# Fitting a minibinder to pyridoxal phosphate homeostasis protein

A helical surface that mixes polar, charged and nonpolar side chains poses a chemical problem: water already suits much of it, and a binder must make up for whatever water it displaces. Here that surface belongs to pyridoxal phosphate homeostasis protein from Gammaproteobacteria.

Target sequence: MIDIEKNYQALQSRIQSSLALTGQEESGFTIVAVSKKKSLAEIETAYRLGLNHFGENYVQEAVQKIKSFHHKATWHFIGSIQSNKAKPIAENFDWVHTITRYSIAEKLDKYRPKSMPPLHVCIQIQLHQDDSRNSLPINKLPEMATKVENLPNLKLRGLMGMTRFGASEEERHQSYKTMEMASESLKNNGFEIDTLSMGMSDDLEIAIHNHANMIRIGTALFGPRQ

The starting minibinder, of 80 residues: MLSPDKLLEILEKIVKEWYPGSERVRKAVKKVKDSGEEPTLDELLEVVRLAKSVDPDPPYLLKQLEAKLEKQRREERERR

Co-folded model of the target and the binder:
């Protein structure tokens, strides 16, 4: 039996200690509970513990959960964006972390209802050679950021990245440092961004060391996937 | 800058989570805590180094604590 409350307490301790040791404030730090393949009951349990940010990878599953979940929560799309799914994403989510092509950002902008707040977006940048066509090369970031900034129904908030599976501690550190440097470069060029979405169950302390303010947690909260 | 008492609190959390079975490490923490005085940065570093000596692959959080303690010790010297 997975004890979500015990797992959350341990997770909070790891986060709080790492933030304190690196001189960072808890205010503005976000835990995105990765809820793909989890039941509404599991999500409800996490919500009652105080987690109100949920991350989903699969559009059809997520939309059903969003419509059925009767509490105010912030829903993050963290999966690969299929072009034909842009409309339901834009209509149902609060955040999208996985912008890798302008054509997708354009579709999200087109379908985001003007009656809703702008969709918050992160650009997903490539941190390793194994990262397939699902991430933006860093040398393309300034052009992408400029183009996304001009989309009126989106709000560029920052960057998202993932380390290579099996990366060493040193490799993860270098990858997250690259994220921080890319974010600082955008800020120096006048972009008003405030989000580094990086770090997961295995390496959140390394991500915090490199100034992540948003982490995506599945296993450390809900246990191993099936 | 974190107070030595706050740094001790963090060390206690790490030991509870990562070294619950190490009597040596738990006793070292208890000795510092039971002294009745605010711990020195050197006393806290001694406990961290003991934990590393019994663990060939310490958690990153312990490495962060060590680095913080070393930095604050240098900064205290420079502020005099």

All structures and binding outcomes here are computer predictions, and none is measured. Each candidate is made from, and compared with, the best design so far, called the template. Substitutions are always in the binder.

## The binder's first and fourth helices and N-terminal loop

Would I10K make the binder better? I10 sits in helix 1, and its partners are unknown because the model cannot place the starting design reliably. Probably not; predicted binding looks worse. The lysine variant has no dependable placement either. A charge in place of a nonpolar side chain might disturb packing, but no contacts confirm this.

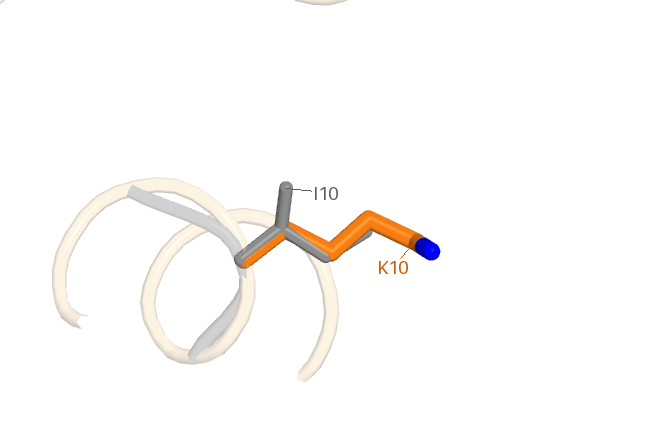
I10K, with the old binder laid onto the new pose, the old side chain gray and the new one orange; target residues, blue in close-ups, are too distant to appear. In every panel, a dashed line is a polar contact in that particular model; some don't hold up in repeat predictions, and the text doesn't count them.

In which direction does L61Y, at a helix 4 leucine with no established partners, push binding? Downward, the model predicts. Tyrosine is bulkier and adds a hydroxyl, but the docking remains uncertain, so contacts cannot explain the decline.

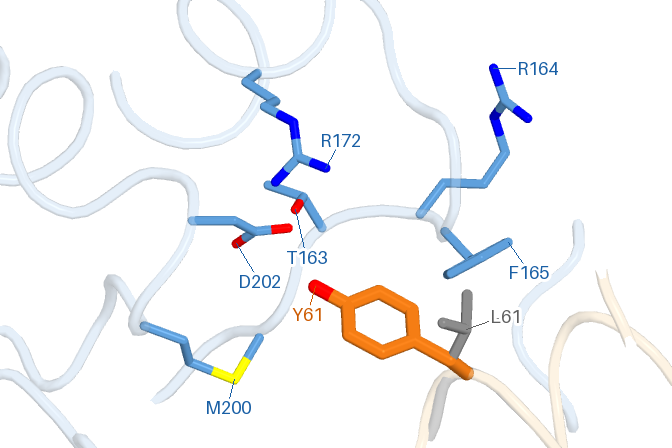
L61Y, with the old binder laid onto the new pose, beside target T163, R164, F165, R172, M200 and D202.

Is I10W, back at the helix 1 isoleucine with unknown contacts, something you would regret ordering? Probably; computed binding gets worse, and the placement is still unresolved. Both a charged chain and a large ring fare worse than isoleucine, which suggests that this position prefers a compact nonpolar group.

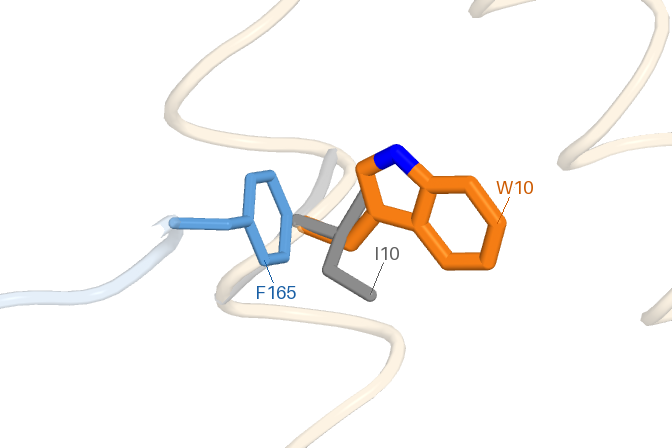
I10W, with the old binder laid onto the new pose, beside target F165.

True or false: L2F+K63F would cost the binder some of its binding. Neither L2, in the N-terminal loop, nor K63, in helix 4, has assignable contacts in the template. True, predicted binding falls. The added aromatic surface brings no trustworthy pose, and the effects of the two substitutions cannot be separated.

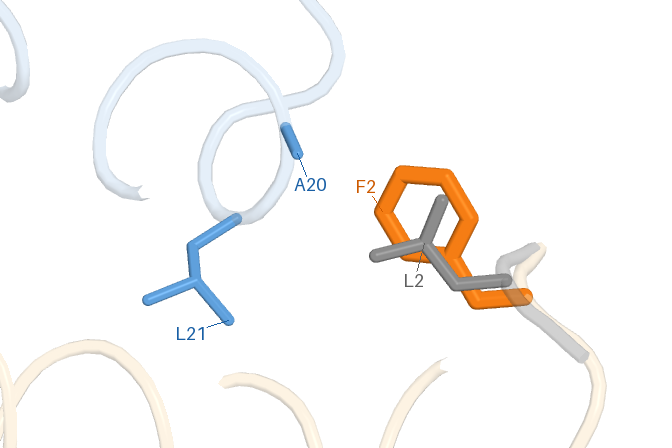
L2F beside target A20 and L21.

Up, down, or flat: how does L65D, at another helix 4 leucine with undetermined partners, affect binding? Down, by prediction. There is again no reliable interface to inspect. Aspartate is costly to bury and forms helices less readily than leucine, and either property could contribute.

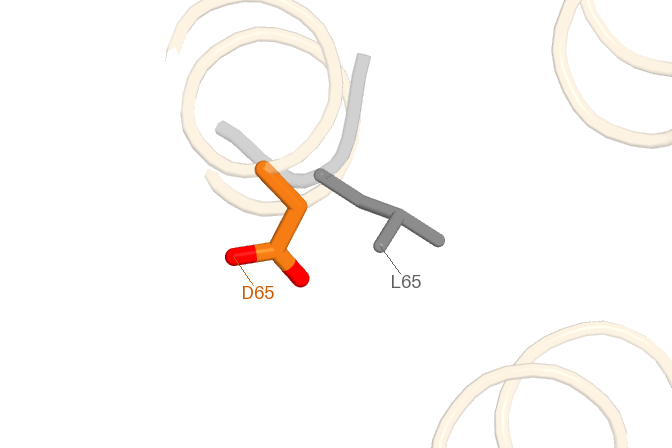
L65D, with the old binder laid onto the new pose and no target residue near enough to draw.

Would K68E hurt the binder's grip on the target? It reverses the charge of a helix 4 lysine whose contacts are likewise unknown. No, binding is expected to hold about steady. The docking stays uncertain, so this says little about charge preference, and the starting design remains the template.

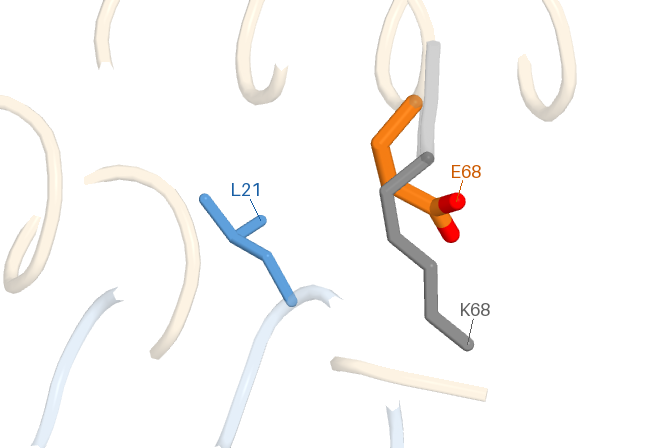
K68E beside target L21.

## Around binder position 64

Would Q64M, replacing a helix 4 glutamine with no known partners, make the binder better? Probably, yes, and by a large predicted margin, so this candidate becomes the template. The binder now docks convincingly, with M64 resting against target S18, L21, E205 and H209. Methionine is flexible and largely nonpolar, so it plausibly molds to the leucine and its neighbors without the cost of stripping water from an amide.

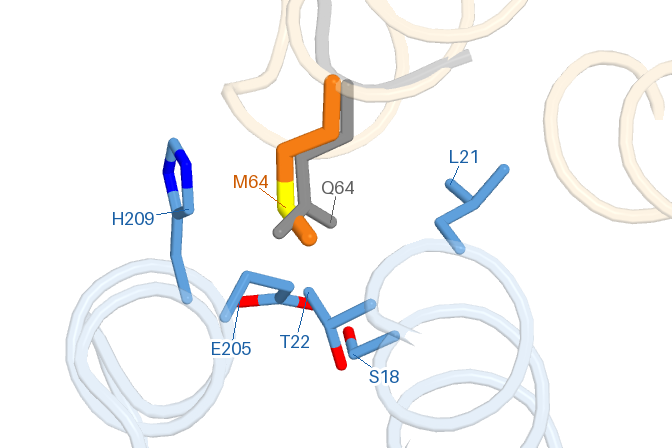
Q64M among target S18, L21, T22, E205 and H209.

In which direction does K6S+M64R push binding? In the template, K6 of helix 1 only grazes target A20, while M64 lies against target S18, L21, E205 and H209. Sharply downward, in the prediction, so neither substitution is kept. The model can no longer place the binder reliably. A charge forced against target L21 is a plausible cause, although K6S may share the blame.

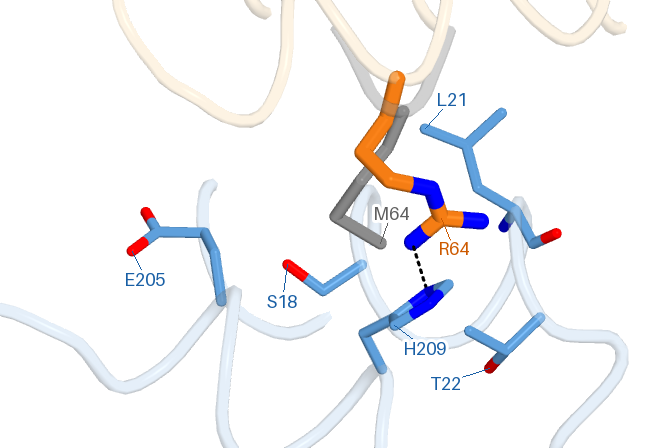
M64R among target S18, L21, T22, E205 and H209.

## Binder helix 1 opposite target R14

Would you regret ordering W18Y, which replaces a helix 1 tryptophan that leans on target R14? No, it improves predicted binding and joins the template. Y18 merely brushes target R14 and E205, and binder L61 loses its contact with target S18. These lighter contacts do not explain the gain, though a smaller ring may be easier to accommodate.

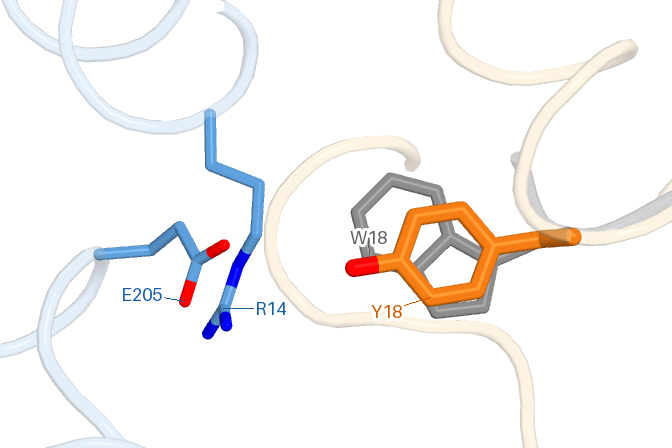
W18Y beside target R14 and E205.

True or false: K13F+R80Q would cost the binder some binding. K13, in helix 1, skims target S13, Q16 and S17, while R80, at the C-terminus, has no lasting contact with the target. False; the predicted gain is large, and both substitutions carry forward.

F13 lies against target A10, S13 and R14, and binder E17 gains a salt bridge to target R225. Q80 still has no steady partner. The phenyl ring is the likelier contributor, perhaps by covering the small side chains and the hydrocarbon stem of the arginine, but this pair does not isolate it.

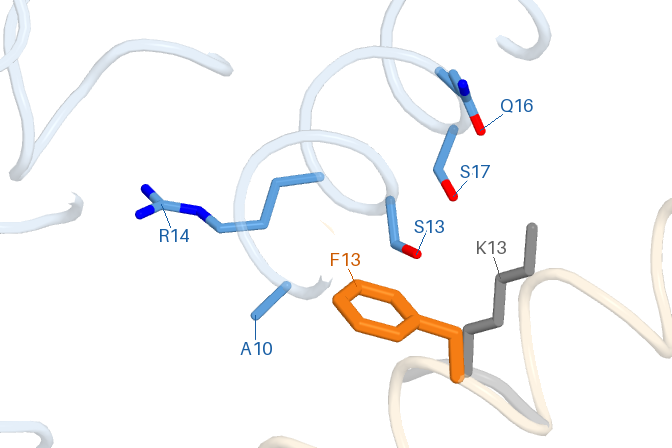
K13F among target A10, S13, R14, Q16 and S17.

## The rim of the interface and beyond

Up, down, or flat: what does E66D do to binding? E66 is in helix 4 but makes no persistent target contact. Essentially flat, as computed, and the template stays. D66 also lacks a partner, so shortening the side chain while keeping its charge probably changes little at the interface.

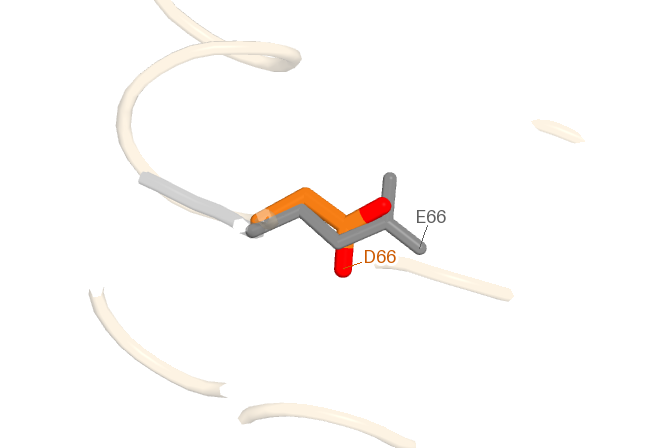
E66D, with no target residue close enough to show.

Would V29A+D57G hurt the binder's grip? Neither V29, in helix 2, nor D57, in a loop, steadily engages the target. No, predicted binding holds roughly level, and the pair is not adopted. The new residues do not engage the target either. The salt bridge from binder E17 to target R225 disappears at no evident cost, which suggests that it contributes little.

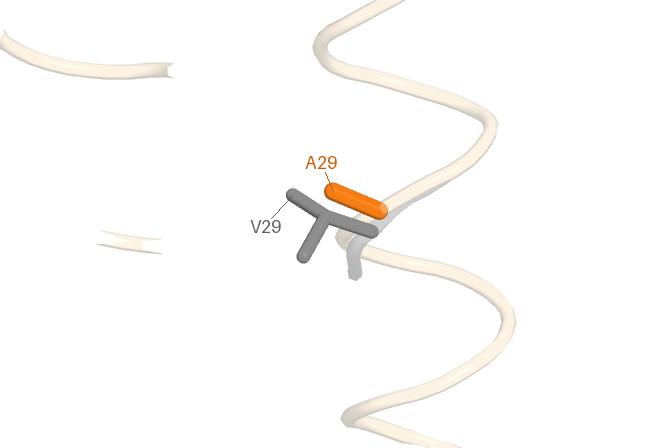
V29A, with no target residue within drawing range.

Would L2V make the binder better? This loop leucine now rests on target A20 and L21. Probably not; modelled binding looks about the same, and the template keeps L2. The shorter valine only just reaches target A20, so the packing lost at this edge seems dispensable.

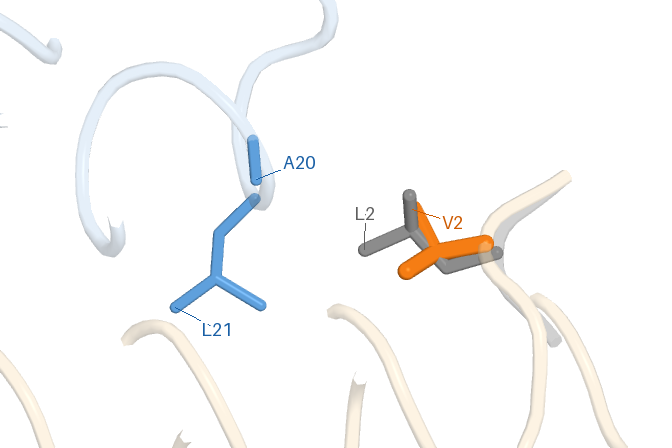
L2V beside target A20 and L21.

## Along the target helix from A10 to L21

In which direction does F13I push binding, given that the helix 1 ring covers target A10, S13 and R14? Downward, the model predicts, so F13 stays. Isoleucine keeps only the contact with target S13, and binder E17 loses its bridge to target R225. Since that bridge also vanishes harmlessly with V29A+D57G, reduced coverage is the better explanation. Being nonpolar appears insufficient here without the breadth of a ring.

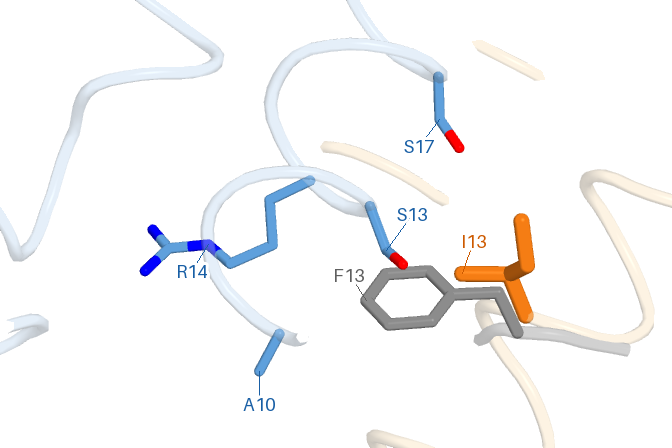
F13I among target A10, S13, R14 and S17.

Is Y18F+M64Q an order you would regret? Y18, in helix 1, lightly touches target R14 and E205, and M64, in helix 4, now sits against target S18, L21 and E205. Probably; predicted binding gets worse, and the template stands.

F18 has no steady target contact. Q64 still meets target L21 and forms hydrogen bonds to target S18 and the backbone of target E205, while binder L61 regains target S18. However, binder Y60 loses its hydrogen bond to target H209, and binder E17 its bridge to target R225. The new hydrogen bonds may not repay the cost of dehydrating the amide, but the missing hydroxyl at position 18 could also matter.

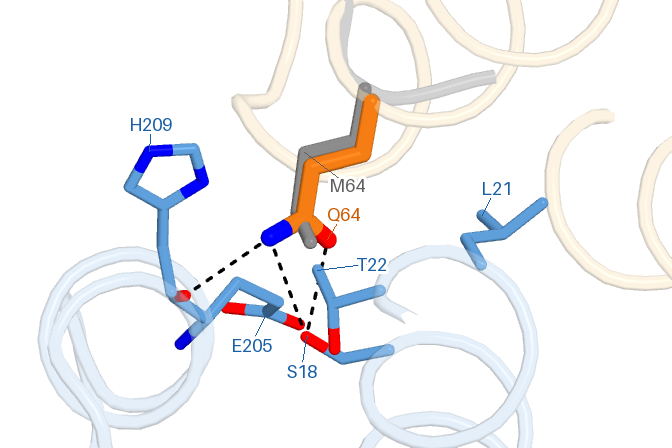
M64Q among target S18, L21, T22, E205 and H209.

## What the target wants from a binder

The best design overall carries K13F+W18Y+M64 in place of the starting residues, together with Q80; in full, it is K13F+W18Y+Q64M+R80Q. Its interface is modelled with confidence, and its predicted binding is far better than that of the starting design.

Its sequence: MLSPDKLLEILEFIVKEYYPGSERVRKAVKKVKDSGEEPTLDELLEVVRLAKSVDPDPPYLLKMLEAKLEKQRREERERQ

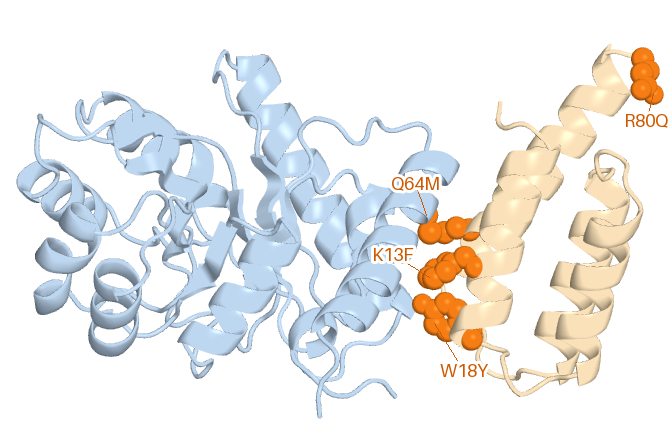
The whole final complex, with the target pale blue, the binder pale orange and the side chains that differ from the start as orange spheres.

The predictions favor two nonpolar anchors on the binder. One is a flexible, uncharged methionine at position 64, against target S18, L21 and E205. The other is a broad aromatic ring at position 13, over target A10, S13 and R14. At position 18, they favor tyrosine over tryptophan.

Around these anchors, binder L2, I10, L65 and K68 gather on target L21, and binder L61 meets target S17 and E205. Binder Y60 lies among target E169, H173, E205, I206 and H209, hydrogen bonding to both histidines, although no candidate tests its importance. Binder K63 forms a salt bridge with target E169.

The predictions favor keeping aliphatic side chains at binder positions 10, 61 and 65, with the caution that those comparisons come from designs without a reliable placement. They are tolerant of the changes tried at positions 29, 57 and 66, of valine at position 2, and apparently of losing the bridge to target R225. They argue against lysine or tryptophan at 10, isoleucine at 13, tyrosine at 61, aspartate at 65, and glutamine or, less certainly, arginine at 64.